User: An isoleucine juts from a loop of Thalassobaculum lysozyme, and a helical minibinder is modelled around it.

The lysozyme target: MLITADDYLPIARRFEGDIPWLYLDTVDKVTIGIGHMLPNAAAVGAIPLGRNGQAASDADKQTAYAAVAAATDRALRGAKAFQDLSDLRITPEQSADLFRSKFAEIFAETQRRFKTVGGGFAAWPARVQLATLDMAYNLGPQGLYSGFPTFRTKGLAVRDYQVCAEECRRIGPSPARNAWTRDQFEAAAQEARG

The starting binder: SRYYYLSQYQRNFLRFVQRRIDLEDREDEESGDSSSSSRRRRQLRLQMRQVIKEVHAAEEENSSAYEDLLFKLDDLKDELD

This is the structural model for those sequences.
Amino acid sequence: MLITADDYLPIARRFEGDIPWLYLDTVDKVTIGIGHMLPNAAAVGAIPLGRNGQAASDADKQTAYAAVAAATDRALRGAKAFQDLSDLRITPEQSADLFRSKFAEIFAETQRRFKTVGGGFAAWPARVQLATLDMAYNLGPQGLYSGFPTFRTKGLAVRDYQVCAEECRRIGPSPARNAWTRDQFEAAAQEARG
Amino acid sequence: SRYYYLSQYQRNFLRFVQRRIDLEDREDEESGDSSSSSRRRRQLRLQMRQVIKEVHAAEEENSSAYEDLLFKLDDLKDELD
């Protein structure tokens, strides 16, 4: 049985945050909500940014995007440093809806790439699906697939979750995020033994 | 034996670390703080700069050592955090 967006939502909130304003991530990509990265200025038009309960105009959204995109000096200080650059916000419900859309895209691409790996996602335990999806959400589906060959070919492909635990460490994420990921695979390995 | 150049993910990590230690050096220089904590952080940043050079050198030499060096850099970054 496949995991859902709602299964992953609390995990994504924990590790990506849930930020109701536009900010720059660590590589200067304009971002909002639960790690919802905007590839370009055109993408901001689809974001339900508002002010005082009213939807913002496209012009206001473009102005806010441009101000945030230009503030590269704040990128290393975290999302809070961007709070005062614009008064445009999304609600928690809008943030969750954006997350569900992004999850659907990332999960579909990740499933496609891993279709023949250990029988594919639907054949894996839920905790293996969640941990592998978190890696793909952070790294991108291609980044995970090509960048973690031992994890994929000697772990997932043969359902050896102890190998997954040994091979899932990412550079960049917090120790807590890496530990959580490893713990999911270790638990899956213990459950497989029985 | 074949390996690839640094992935975009790895390059983004190096860029982030480099920018962070540059920022922290500027703030440290402006503060003039000479405490033992500040000295420890300065030494850590110097180590991180040296490891970054070693990552690039390993990549130029087509050496798999760059992967272990990236994990070393990540450990130093976590210690700086």

How do they meet?

Reply: The structures and binding effects discussed here all come from calculation, not experiment. That isoleucine, the target's I171, lies between binder helices 1 and 3, with R169 and G172 nearby on its loop. Helix 1 continues past the target's T26, D28, L76 and R77. Every substitution is in the binder, and each variant is compared with the incumbent, the best design so far.

User: Does the Y9L, F16L variant outperform the starting design at binding?

Reply: No, it is predicted to underperform badly. On helix 1, Y9 lies against the target's L139 and I171 and hydrogen-bonds to the I171 backbone, whereas leucine touches only L139. At position 16, leucine keeps the target's T26 but loses L76. Both aromatic rings seem to offer reach that leucine lacks.

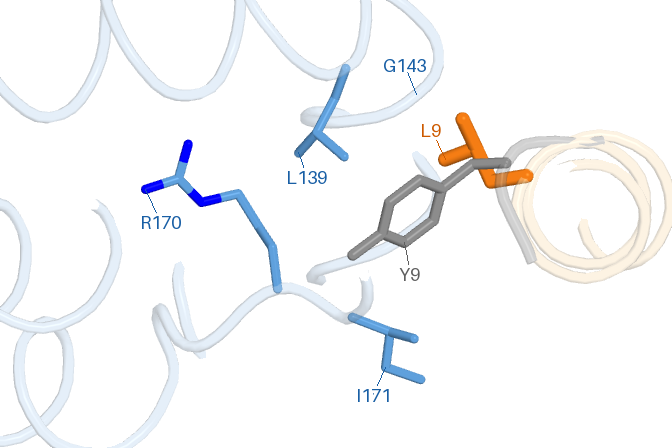
Y9L near the target's L139 and I171, with the old side chain gray, the new one orange and target residues blue. Here and below, any dashes link polar atoms that lie close in one sampled model; the text goes by what most predictions agree on, which may be fewer bonds.

User: Is L70M with D74N an improvement?

Reply: No, it is a large step backward in predicted binding, with no reliable placement on the target. On helix 3, L70 and D74 both touch the target's I171, and D74 also forms a salt bridge with R169 and a hydrogen bond to the G172 backbone. Asparagine keeps the size but drops the charge, a plausible cause, though flexible methionine may contribute.

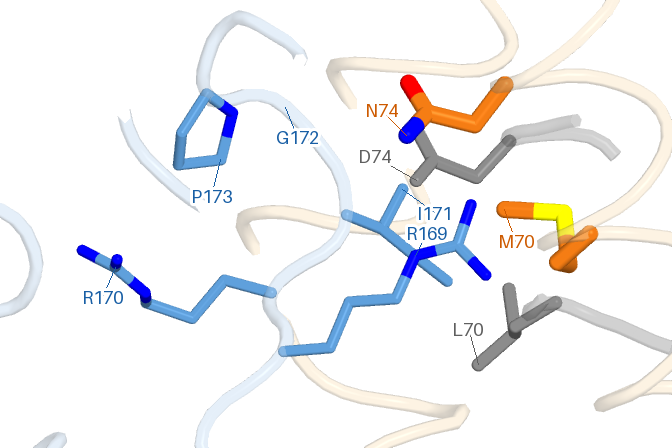
D74N and L70M beside the target's R169, I171 and G172.

User: Do E27D and R41K bring about stronger binding?

Reply: No, predicted binding roughly matches the incumbent's, so neither is kept. The shorter aspartate on helix 1 preserves the salt bridge to the target's R77, suggesting that either acid serves. Position 41, on helix 2, has no lasting contact with the target either way.

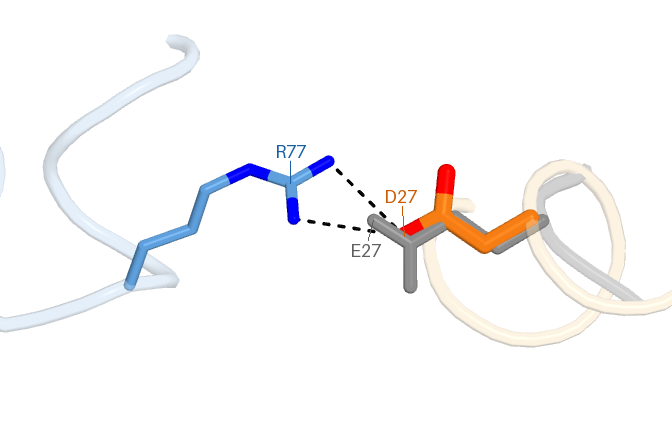
E27D beside the target's R77.

User: Does the F71Y, D78N variant outperform the incumbent?

Reply: Yes, it is predicted to outperform, and both substitutions carry forward. On helix 3, tyrosine retains phenylalanine's packing against the target's R169 and I171 and adds a hydrogen bond to the R169 backbone. N78 rests on the target's P175 as D78 does. The added hydroxyl is an appealing explanation, but its effect cannot be separated from the removal of charge at 78.

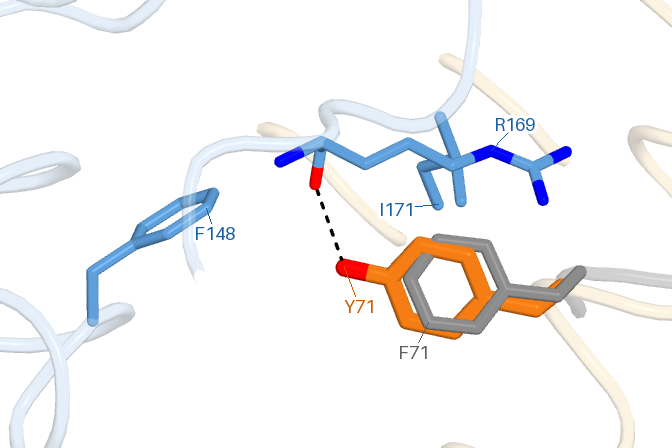
F71Y with the target's F148, R169 and I171.

User: Is the combination of Q10N, D74E and D75A an improvement?

Reply: No, the prediction is a major step backward. The longer E74 still pairs with the target's R169 but loses the hydrogen bond to G172, and alanine removes D75's salt bridge to R169. N10 gives up a faint contact with the target's I171, and the binder's Y71 loses its backbone bond. Charge at 74 is apparently not enough to hold this network together.

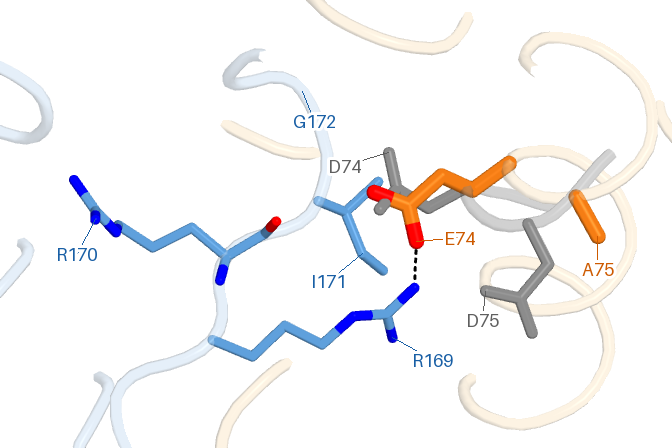
D74E and D75A facing the target's loop from R169 to G172.

User: Do N12F, F16L and R19I strengthen binding?

Reply: No, modelled binding weakens. Along helix 1, F12 loses asparagine's contact with the target's V27, and L16 again misses L76. Isoleucine cannot reproduce R19's salt bridge to the target's D28 or its hydrogen bond to the T26 backbone. The binder's E27 also parts from R77. This partly polar patch seems poorly served by hydrophobic replacements.

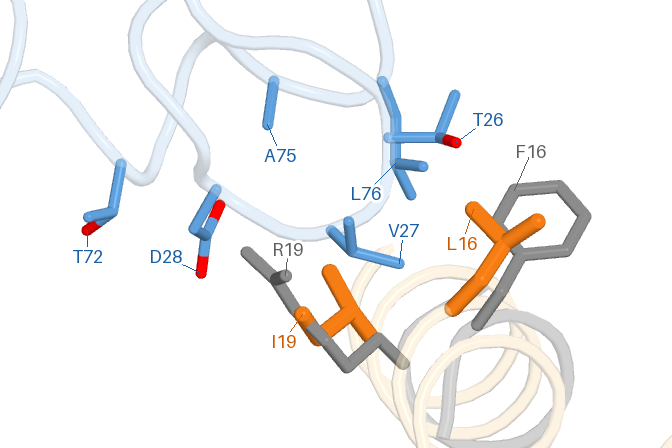
R19I and F16L near the target's T26, D28 and L76.

User: Does the Y71M, D74E, D75R variant outperform the incumbent?

Reply: No, it is expected to underperform severely, and its position on the target is uncertain. Methionine removes the ring and hydroxyl that meet the target's R169, glutamate lengthens the acid at 74, and R75 puts a positive charge where an acid pairs with R169. Any of these could unsettle helix 3.

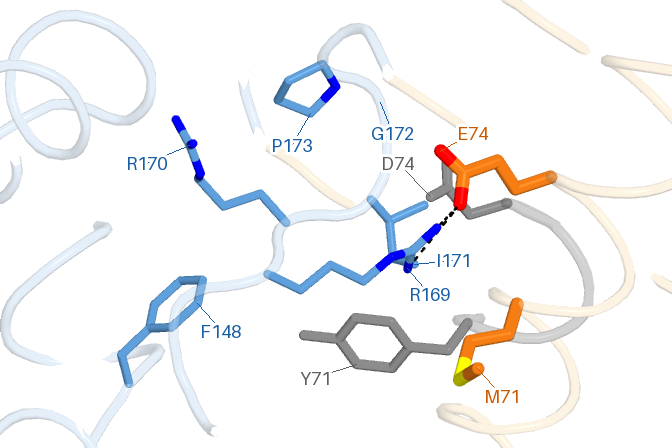
D74E and Y71M near the target's R169, I171 and G172.

User: Is L23Q with D74E an improvement?

Reply: No, it is a long step backward in the predictions, without a trustworthy bound structure. Polar glutamine replaces a helix 1 leucine that sits against the target's L76. D75 is intact here, so the trouble with D74E variants extends beyond changes at 75, although L23Q could share the blame.

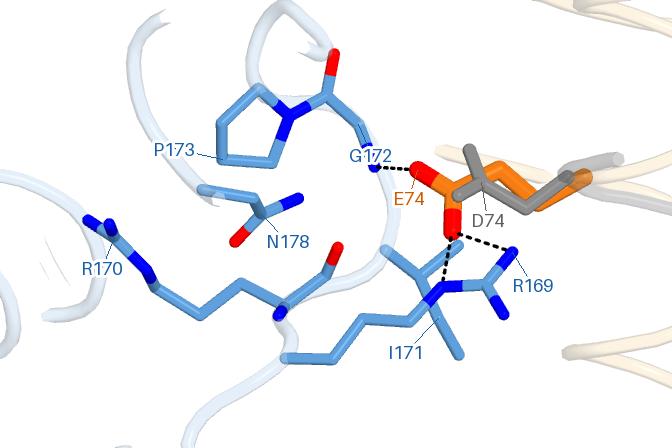
D74E by the target's R169, I171 and G172.

User: Do D74M and D75E bring about stronger binding?

Reply: No, computed binding weakens sharply, and no convincing complex emerges. Glutamate preserves the charge at 75, but methionine cannot supply D74's salt bridge to the target's R169 and is a poor hydrogen-bond partner for G172. Losing those polar interactions is the likelier cause.

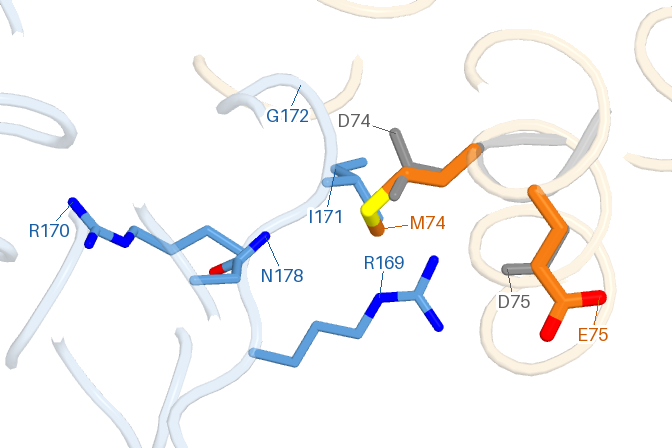
D74M and D75E, laid onto the earlier design's pose, near the target's R169 and G172.

User: Does the Y9F, F13A, E27W variant outperform the incumbent?

Reply: No, it is predicted to fall far short, with no dependable docking. Alanine strips away the F13 ring that covers the target's I171 and G172, tryptophan removes the acid paired with R77, and position 9 loses its hydroxyl. The individual costs along helix 1 cannot be told apart.

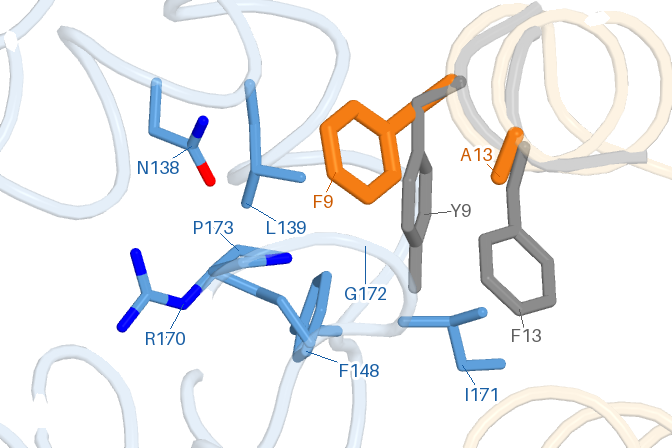
Y9F and F13A around the target's L139, I171 and G172.

User: Is the combination of F13I, R26W and D74S an improvement?

Reply: No, predicted binding takes a big step backward, and the model cannot place the binder with confidence. The binder's R26 has no regular target partner to lose. However, branched isoleucine replaces a flat ring against the target's I171 and G172, and serine offers R169 no charge, so the loop probably loses support from both helices.

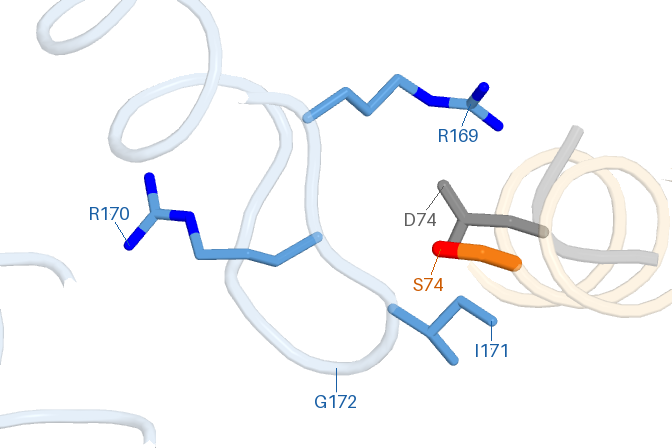
D74S next to the target's R169, I171 and G172.

User: Do Y9F, F13Y and D74L give stronger binding?

Reply: No, modelled binding is much weaker, and the arrangement is unresolved. Positions 9 and 13 stay aromatic beside the target's I171, but one loses a hydroxyl and the other gains one. Leucine resembles D74 in shape yet cannot bond to the target's R169 or G172. That loss might suffice, leaving F13Y hard to judge.

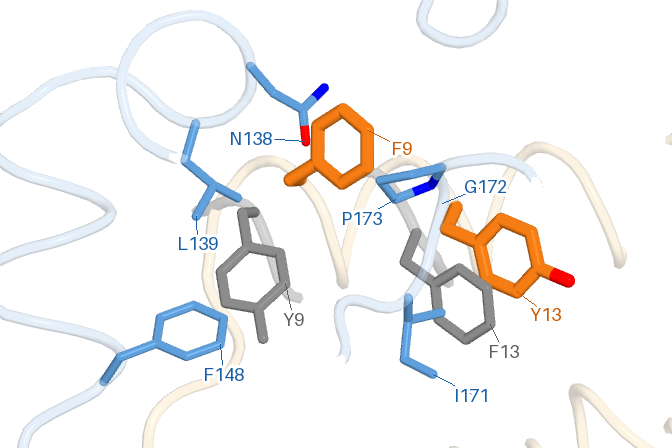
Y9F and F13Y near the target's L139, I171 and G172.

User: Does the Y9Q, L70M, D75E variant outperform the incumbent?

Reply: No, it is predicted to underperform by a wide margin. Q9 only grazes the target's L139 and I171, and M70 likewise just brushes I171, while E75 keeps the salt bridge to R169. With D74 unchanged, the result suggests that snug hydrophobic packing around I171 matters too.

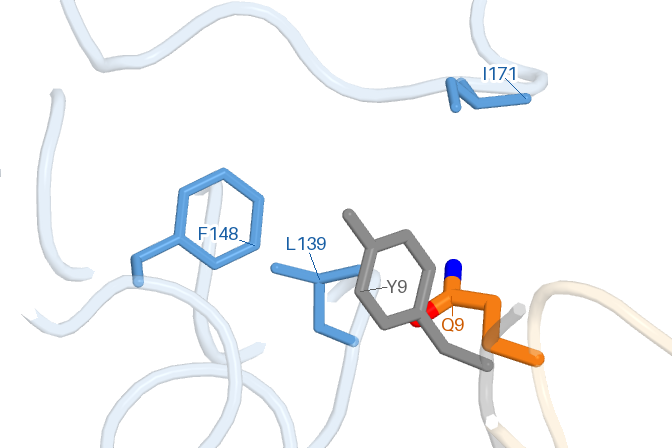
Y9Q with the target's L139, F148 and I171.

User: Is the combination of F16Y, E27D and Y66L an improvement?

Reply: Yes, it is a predicted improvement, and all three join the incumbent. Y16 spans the target's T26 and L76 as phenylalanine does, D27 still pairs with R77, and position 66 on helix 3 stays clear of the target. Elsewhere, the binder's Y9 gains packing and a hydrogen bond with N138, and Q10 settles against I171. A subtle repositioning may be responsible, but the substituted residues' own contacts do not explain the gain.

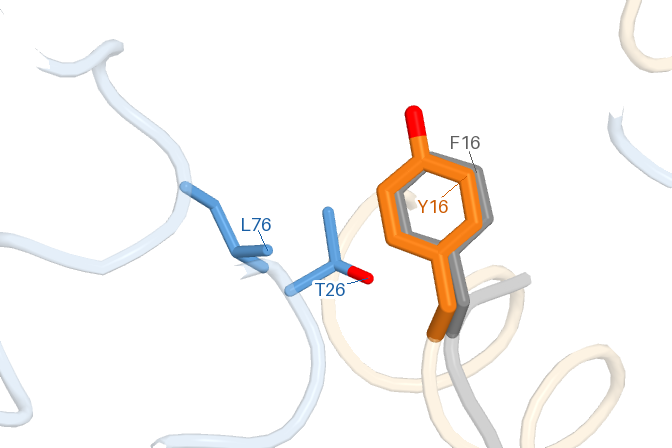
F16Y beside the target's T26 and L76.

User: Do Y9F, Q10H and N78Q bring about stronger binding?

Reply: No, expected binding weakens. F9 keeps the packing but loses tyrosine's hydrogen bonds to the target's N138 and the I171 backbone. H10 and Q78 still touch I171 and P175, respectively, while the binder's K77 loses a hydrogen bond to the G172 backbone. The missing hydroxyl is a reasonable suspect, though it is not tested alone.

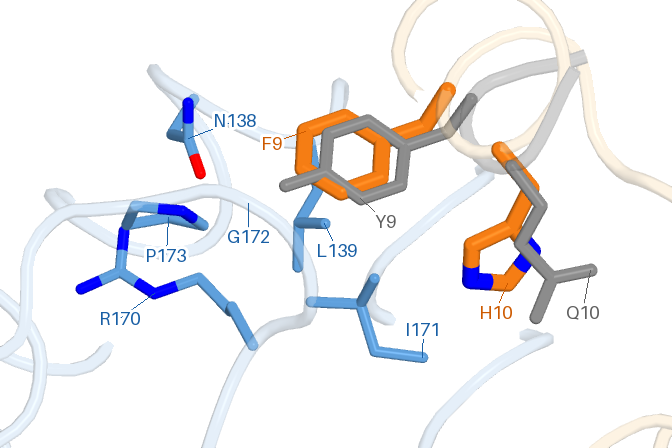
Y9F and Q10H near the target's N138, L139 and I171.

User: Does the R19S, D74Y, D75Q variant outperform the incumbent?

Reply: No, it is predicted to underperform heavily, with no credible bound arrangement. Serine lacks the length and charge to pair with the target's D28, and both acids facing R169 disappear, one replaced by a bulky ring. Charge pairing is thus removed in separate parts of the site.

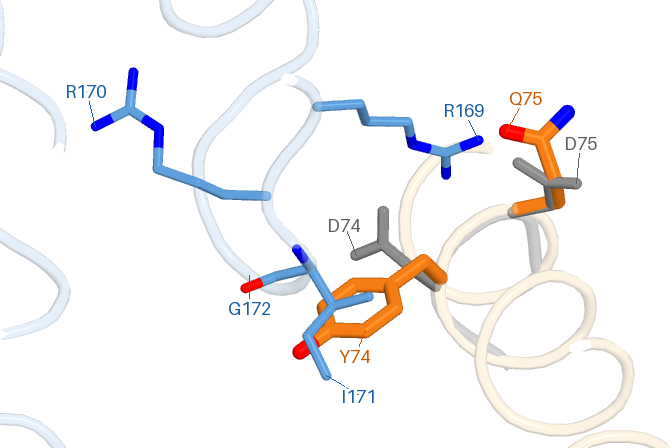
D74Y and D75Q, laid onto the earlier design's pose, near the target's R169, I171 and G172.

User: Which design comes out best overall?

Reply: The one carrying F16Y, E27D, Y66L, F71Y and D78N. It is predicted to bind better than the start, with a confidently modelled interface.

Its sequence: SRYYYLSQYQRNFLRYVQRRIDLEDRDDEESGDSSSSSRRRRQLRLQMRQVIKEVHAAEEENSSALEDLLYKLDDLKNELD

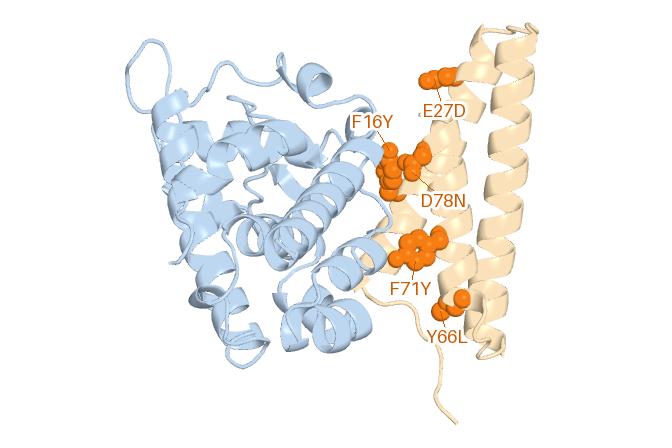
The final complex, with the target pale blue, the binder pale orange and side chains that differ from the start as orange spheres.

User: What does this target want from a binder?

Reply: The predictions favor enclosing the target's I171 with the binder's Y9, F13, L70 and Y71, with the tyrosines also able to hydrogen-bond to the target. They favor aspartate at 74, which reaches both R169 and the G172 backbone, with another acid at 75. Every variant replacing D74 fares far worse in the models, even with glutamate, although each carries other substitutions.

Further along helix 1, they favor an aromatic ring at 16 across the target's T26 and L76, arginine at 19 for D28, leucine at 23 against L76, and either acid at 27 for R77. They argue against trading interface rings for smaller side chains, dropping the hydroxyl at 9, and putting neutral or positive residues opposite the target's R169.